The target is a DUF4367 domain-containing protein from Halobacillus, possibly represented here by a single domain. Its binding site is a face of β-strands bordered by loops, where aromatic and aliphatic side chains lie among polar and charged ones.

The target sequence is: MKKWIVPLLLIVVAGCSSETKASDASTLNDSKVDQLAASLEYDVQLPTKFPFDLERVDADIDSNNQQLNIHISNKKHGVVDVFIVEGPVTYEGASFEDVVTAKGNNISLRTKETNQTARWESKGIHYQVSSLSFEGQTQLSQDQFLSIVDHFE

The binder is a nanobody with the starting sequence: QVQLQESGGGLVQAGGSLRLSCAASGRTSSTYPMGWFRQAPGKEREFVATINWGSGYTYYTDSVKGRFTISRDNAKNTVYLQMNSLKPDDTAVYYCAASEVPITPNDPLEDYDYWGQGTQVTVSS

Co-folded model of the target and the binder:
């Protein structure tokens, strides 16, 4: 009884919900990405979790500056590009705004109609993440995009 | 200061080929997506092709798909546009552009942060 109507409803809702949440294909666990990151002469954090299923993951190292590049794509949302490189990077382009993420990370953000870009430094490593949406695709909300930043480990 | 210099333009017969080059200097360009635009007389500058990083991720306007190939030599900080099966409608000044962030073909021109002076391509009938 009683009043445990709420617990019973929670059980039924969980049973009806798909288990296609973050534990499905939305977690980055890719041996090639791990191998490339391990081959770097510096230690890096990697994005681990996404607000969409990872349908394709590609990665390489740009030998010119030892930059790790990760390209993650989904037909509905487009692509997420991750660039990681050691040392300071200097930019002269358009303005970014300083933003604090939901988990308290300080980052620089630039938002356009089809592009969101976040930049930050941690322990001498420069990180840039961009979300790109193309014709017929749905752009991530800013909260969804910034959740990617908050899941670098 | 990032500077972009195009080369490789010229006069070519319809059906011919040209290869444009854009050399970047001044800063590390490995973090800069790069692309090609063109402007025919009396028209607005239009997107041709972009390469966001390495050779794996390229985008083209529909009128050049299958004929033009964009590529990058990271060691030389240089982007190339291989133009095959050229048509008189391809006649334009071709501009190299670079951005500090990845962009899509739908993004406006002002989202590109750096521009070259351009190189003329003329395709005769």
């Amino acid at each position: 009884m009683k009043k445990w109507i709420v617990p019973l409803l929670l059980i039924v809702v969980a049973g009806c919900s798909s288990e296609t949440k973050a534990s499905d294909a939305s977690t980055l666990n890719d041996s090639k990405v791990d191998q490339l990151a391990a081959s770097l002469e510096y230690d890096v954090q990697l994005p681990t979790k996404f607000p969409f299923d990872l349908e394709r993951v590609d990665a390489d190292i740009d030998s010119n500056n030892q930059q790790l590049n990760i390209h993650i794509s989904n037909k509905k949302h487009g692509v997420v590009d991750v660039f990681i490189v050691e040392g300071p990077v200097t930019y002269e382009g358009a303005s970014f705004e300083d933003v604090v993420t939901a988990k308290g990370n300080n980052i620089s953000l630039r938002t356009k109609e089809t592009n969101q870009t976040a930049r930050w430094e941690s322990k001498g490593i420069h990180y840039q993440v961009s979300s790109l949406s193309f014709e017929g695709q749905t752009q991530l909300s800013q909260d969804q995009f910034l959740s990617i930043v908050d899941h670098f480990e | 200061q990032v500077q972009l210099q195009e080369s490789g333009g010229g006069l070519v017969q319809a059906g011919g080929s040209l290869r444009l080059s854009c050399a970047a200097s001044g800063r590390t360009s490995s973090t800069y997506p790069m692309g090609w635009f063109r402007q025919a007389p009396g028209k607005e500058r239009e997107f041709v092709a972009t390469i966001n990083w390495g050779s794996g991720y390229t985008y083209y306007t529909d009128s050049v798909k299958g004929r033009f190939t964009i590529s990058r030599d990271n060691a030389k900080n240089t982007v190339y546009l291989q133009m095959n099966s050229l048509k008189p409608d391809d006649t334009a000044v071709y501009y190299c552009a670079a951005s500090e962030v990845p962009i899509t073909p739908n993004d406006p021109l002002e989202d590109y942060d750096y521009w070259g002076q351009g190189t003329q391509v003329t395709v005769s009938s």

All structures are computed, and every statement about binding is a prediction drawn from a modelled interface rather than a measurement. Residues are numbered sequentially along each chain, not by an antibody scheme.

Initially, CDR3 supplies most of the contacts. Its Glu100, Val101 and Pro102 rest against target Tyr91, Phe96 and Leu132, respectively, and its Asp111 forms salt bridges with target Arg110 and Lys112. In CDR2, Trp53 lies against target Phe83. Each variant is built on, and compared with, the current lead, beginning with this design.

The CDR1 substitution S30I makes predicted binding stronger. Serine only grazes target Asp62, whereas isoleucine reaches target Phe83, Val89 and Tyr91, a hydrophobic cluster that plausibly suits its branched hydrocarbon side chain. Its neighbours also gain hydrogen bonds, binder Ser29 to target Asn65 and binder Thr31 to target Asp62 and Gln67. This variant becomes the current lead.

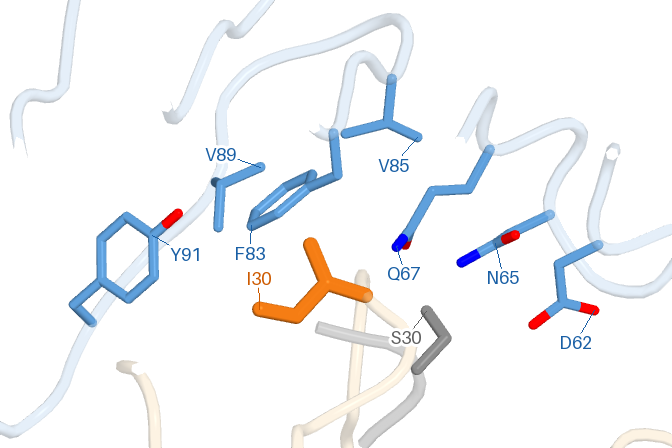
S30I beside target Phe83, Val89 and Tyr91, with the old side chain gray, the new one orange and target residues blue. Dashes in these pictures mark polar contacts in a single prediction; some don't hold up in repeat predictions, and the text doesn't count them.

With S29F, predicted binding is weaker. The serine's backbone hydrogen bond to target Asn65 gives way to packing against target Val85, Val89, Tyr91 and His126, while binder Trp53 loses contact with target Asp81. Accommodating the ring may cost more than the new packing returns.

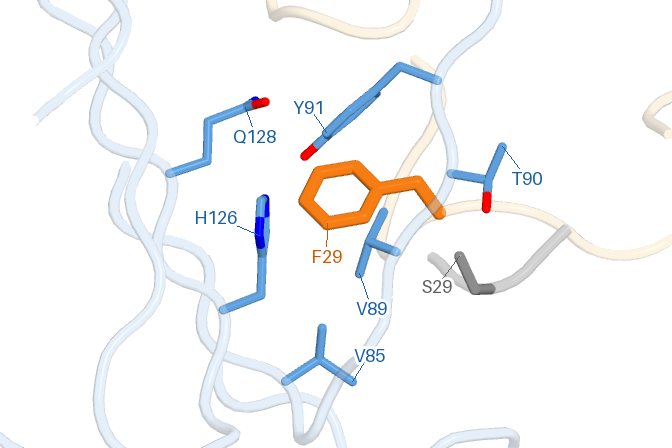
S29F with target Val85, Val89, Tyr91 and His126.

E100M + Y114N leaves predicted binding about the same and is not retained. Binder Met100 contacts target Val89 and Tyr91 but lacks the glutamate's salt bridge to target Arg119 and its hydrogen bonds to the target backbone at Glu92 and Gly93. Binder Asn114 gives up a marginal contact with target Glu92. Gains and losses may offset each other, though the two substitutions cannot be separated.

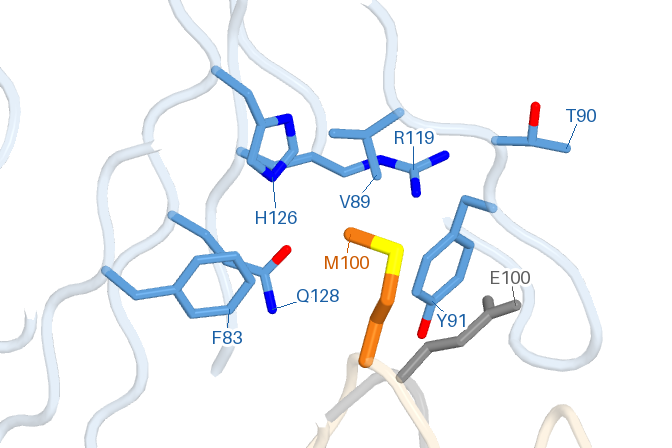
E100M near target Val89, Tyr91 and Arg119.

Y57F, in CDR2, makes no appreciable difference to predicted binding, and the current lead stands. The ring stays against target His71 while exchanging target Val79 for Asn69 and Ile70, which suggests that the tyrosine hydroxyl contributes little here.

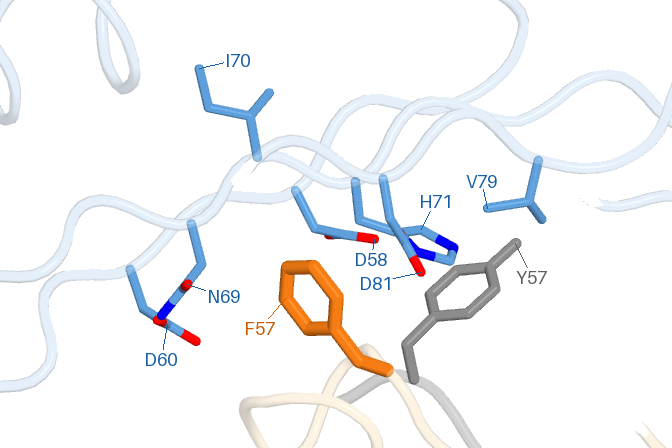
Y57F alongside target Asn69, Ile70, His71 and Val79.

Predicted binding is weaker for S29F + T31I. Both positions keep their backbone hydrogen bonds, to target Asn65 and Gln67 respectively, but isoleucine cannot reproduce the threonine's hydrogen bond to target Asp62. Placing hydrocarbon against that carboxylate may be unfavorable, although S29F alone already weakens predicted binding.

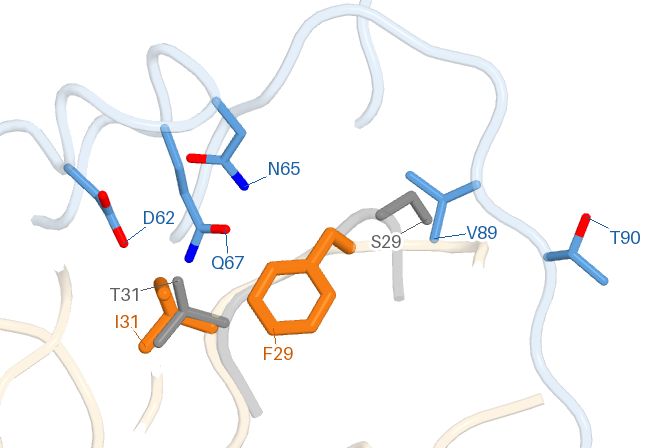
S29F + T31I with target Asp62, Asn65 and Gln67.

S29M gives weaker predicted binding. Methionine reaches target Val85, Val89 and His126, but the backbone hydrogen bond to target Asn65 disappears, as does the contact between binder Trp53 and target Asp81. The resemblance to S29F suggests that a large nonpolar side chain disturbs the surrounding interface even when it is flexible.

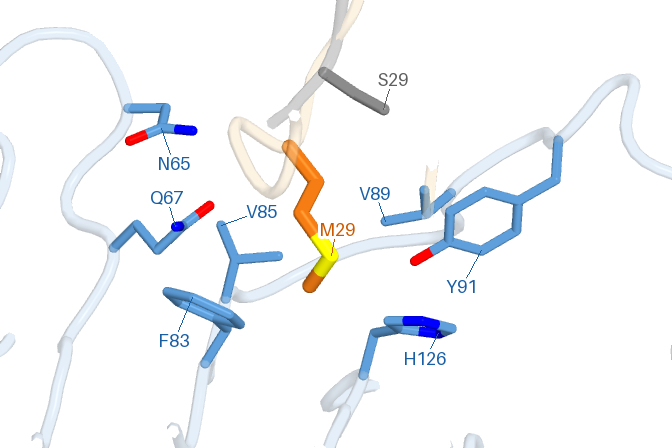
S29M among target Asn65, Val85, Val89 and His126.

In CDR3, V101N weakens predicted binding. Valine sits against target Phe96, Arg110 and Thr117; asparagine keeps the first two contacts, loses the third and hydrogen-bonds to target Arg119. An amide must shed water to enter an interface, and the new bond probably does not repay that cost.

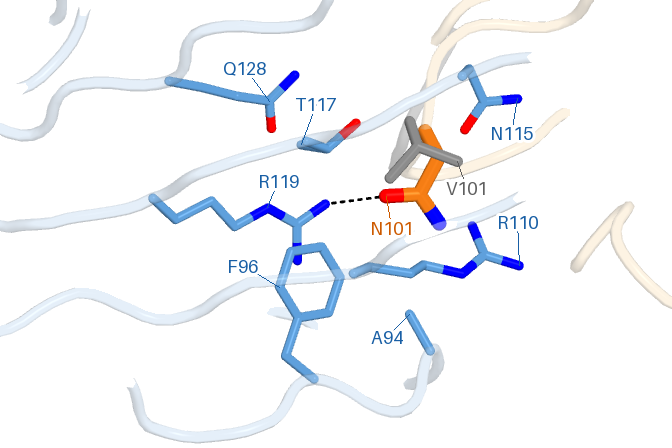
V101N with target Phe96, Arg110, Thr117 and Arg119.

After G54A, predicted binding is essentially unchanged, and glycine is kept. The glycine lies at the fringe of target Asp60 and Asn69, and alanine only brushes the former. A hydrogen bond appears between binder Asn52 and target Asp81, without evident benefit.

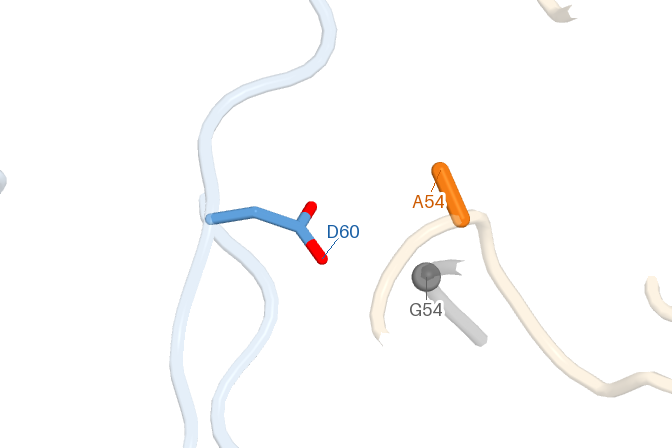
G54A next to target Asp60.

Combining T31Y + D113I results in weaker predicted binding. Binder Tyr31 loses the threonine's hydrogen bonds to target Asp62 and Gln67 and makes only glancing contacts in return. Binder Ile113 meets the charged target residue Glu92, where the aspartate had merely skimmed target Gly93. Either substitution could be responsible, and binder Pro102 also loses its backbone hydrogen bond to target Asn115.

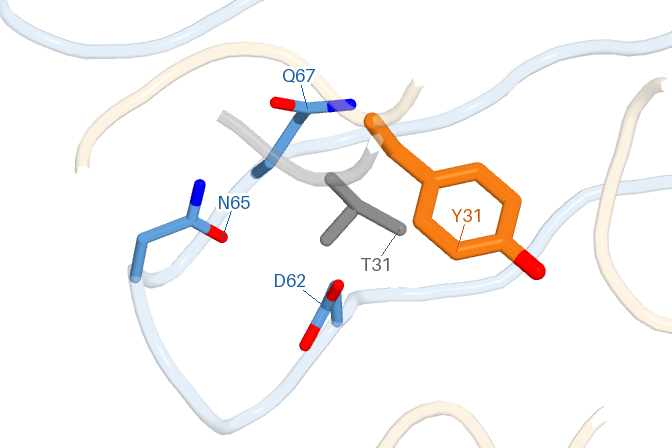
T31Y near target Asp62, Asn65 and Gln67.

For I30G, predicted binding is weaker. Removing the side chain abolishes its packing with target Phe83, Val89 and Tyr91, and binder Ser29 no longer bonds to target Asn65. This supports a role for isoleucine as a hydrophobic anchor, though glycine may also loosen the loop.

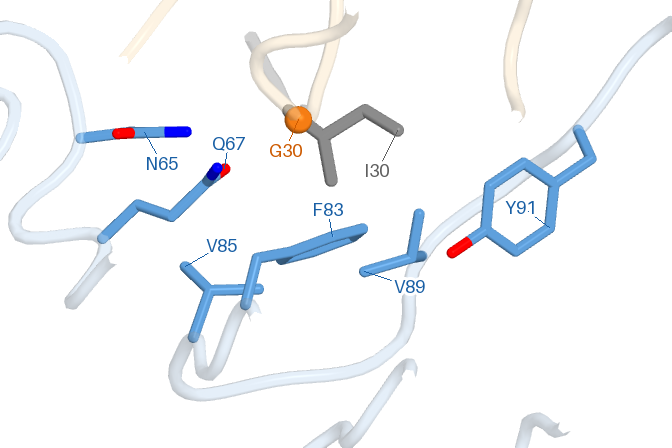
I30G with target Asn65, Phe83, Val89 and Tyr91.

I30T also weakens predicted binding. Threonine is β-branched like isoleucine, but it hydrogen-bonds to target Gln67 instead of engaging the hydrophobic cluster. Branching alone therefore seems insufficient, and a polar contact appears to be a poor replacement for nonpolar packing here.

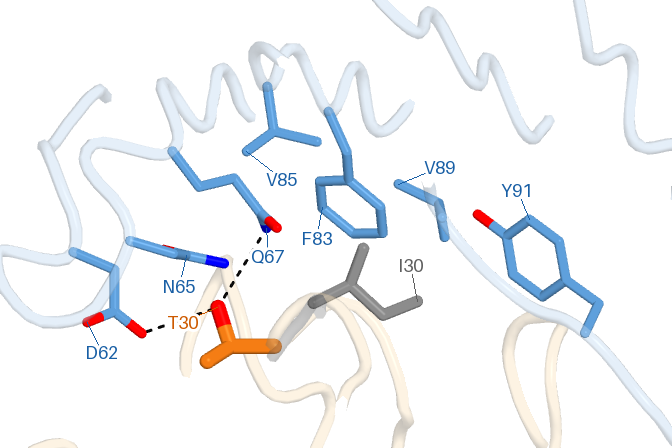
I30T beside target Gln67, Phe83, Val89 and Tyr91.

G54L leaves predicted binding roughly level with the current lead and is not carried forward. Unlike glycine, leucine lies across target Asp58, Ala59, Asp60, Ile70 and His71. However, binder Ile30 parts from target Phe83, and binder Trp53 from target Asp81. Added contact with a partly acidic surface may simply balance these losses.

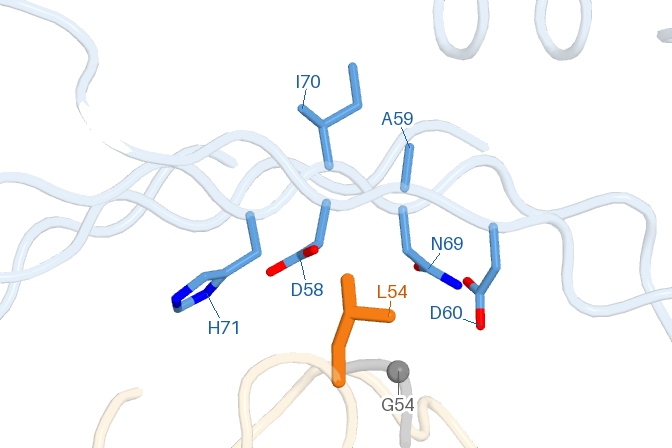
L54 from G54L with target Asp58, Ala59, Asp60, Ile70 and His71.

With T31S + W53K, predicted binding becomes weaker. Binder Ser31 preserves the threonine's hydrogen bonds. Binder Lys53 stays against target Asn69 and forms a salt bridge with target Asp62, but lacks the tryptophan's contacts with target Asp81 and Phe83. Loss of the broad aromatic surface is a plausible cause, although neither substitution is tested alone.

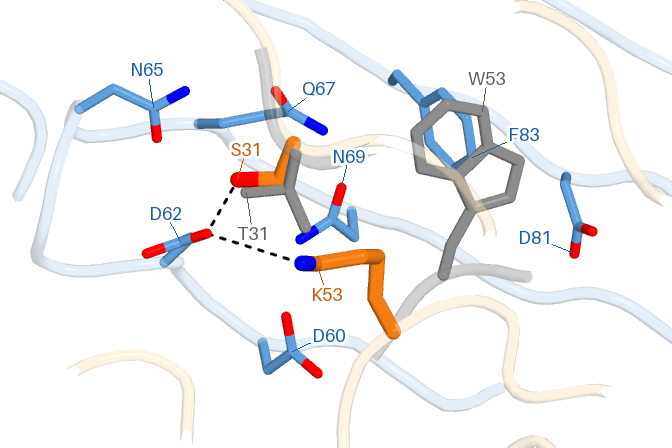
T31S + W53K with target Asp62, Asn69, Asp81 and Phe83.

I30V + T31L yields stronger predicted binding and becomes the current lead. Binder Val30 retains only target Phe83 from the hydrophobic cluster, and binder Leu31 gives up the threonine's hydrogen bonds without finding a stable partner, so the local contacts do not explain the gain. The nanobody shifts on the target, however: binder Arg27 forms a salt bridge with target Asp62, while binder Thr28 and Ser29 hydrogen-bond to target Asn65 and Gln67, respectively. The pair may act by reseating CDR1.

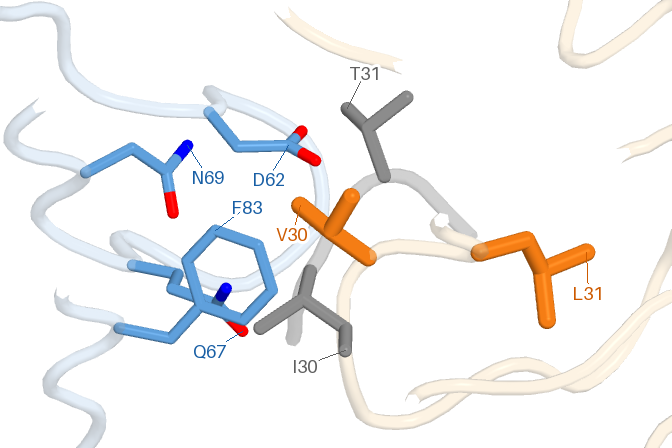
I30V + T31L near target Asp62, Gln67 and Phe83, with the old binder superimposed on the new pose.

On this background, S29F makes predicted binding far weaker. Phenylalanine contacts target Val89 and bonds through its backbone to target Asn65, but the serine's hydrogen bond to target Gln67 is lost. The binder also moves, breaking the salt bridge from its Arg27 to target Asp62 and separating its Val101 and Pro102 from target Arg110. Bulk at this position again seems to disrupt contacts well beyond its own.

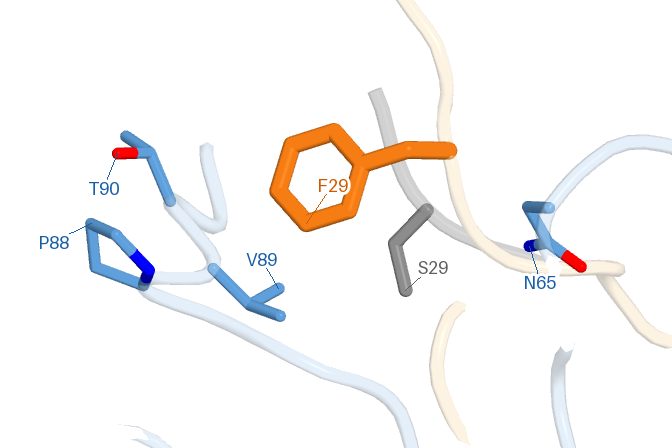
S29F near target Asn65 and Val89, with the old binder superimposed on the new pose.

Predicted binding is far weaker with I103L + Y114T. Binder residue 103 makes little contact as either isoleucine or leucine, while binder Thr114 loses the tyrosine's packing against target Glu92. The pose changes, and CDR1 loses hydrogen bonds to target Asn65 and Gln67. These CDR3 residues may help orient the whole nanobody, but their individual roles are unresolved.

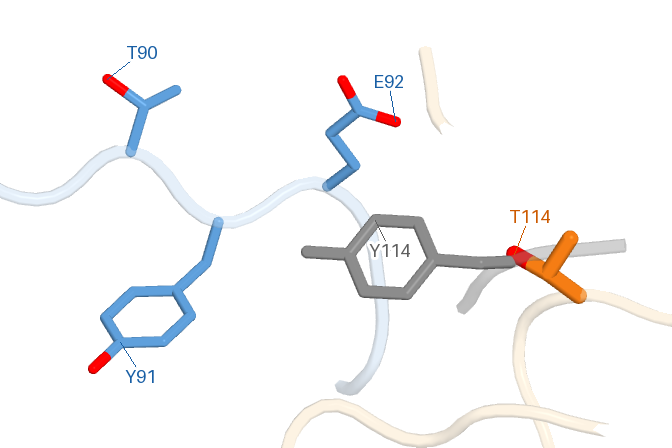
Y114T with target Thr90, Tyr91 and Glu92.

The best design overall is therefore the I30V + T31L variant, which differs from the start by S30V + T31L. Its predicted binding is far stronger than that of the starting nanobody, and its interface is modelled with moderate confidence.

Its sequence is: QVQLQESGGGLVQAGGSLRLSCAASGRTSVLYPMGWFRQAPGKEREFVATINWGSGYTYYTDSVKGRFTISRDNAKNTVYLQMNSLKPDDTAVYYCAASEVPITPNDPLEDYDYWGQGTQVTVSS

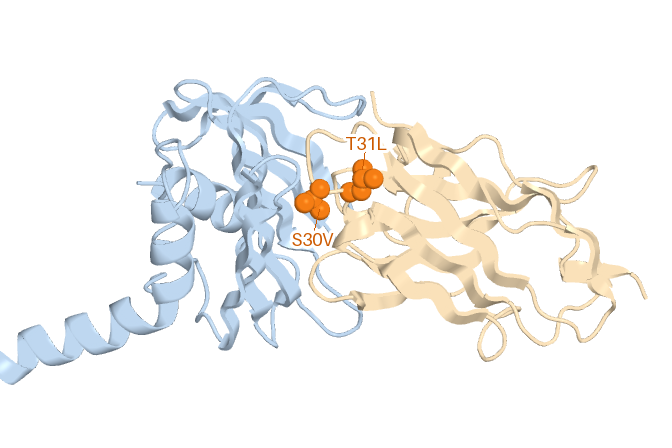
The final complex, with the target pale blue, the binder pale orange and the side chains that differ from the start as orange spheres.

Against this target, the predictions favor a branched hydrophobic side chain at binder position 30, resting on target Phe83, with valine paired with Leu31 in the best combination tried. Around it they favor polar contacts from binder Arg27, Thr28 and a small Ser29 to target Asp62, Asn65 and Gln67. The best model also sets the binder's aromatic Tyr32 and Trp53 against target Asp81 and Phe83. In CDR3, nonpolar Val101 covers target Phe96 and Thr117, Tyr114 meets target Glu92, and the acidic Asp111, never varied, pairs with target Arg110 and Lys112. Binder positions 54 and 57 tolerate the substitutions tried without benefiting from them.

The predictions disfavor large hydrophobic residues at binder position 29, glycine or threonine at 30, and asparagine at 101. More generally, they argue against adding a new contact at the expense of those that already seat the loops.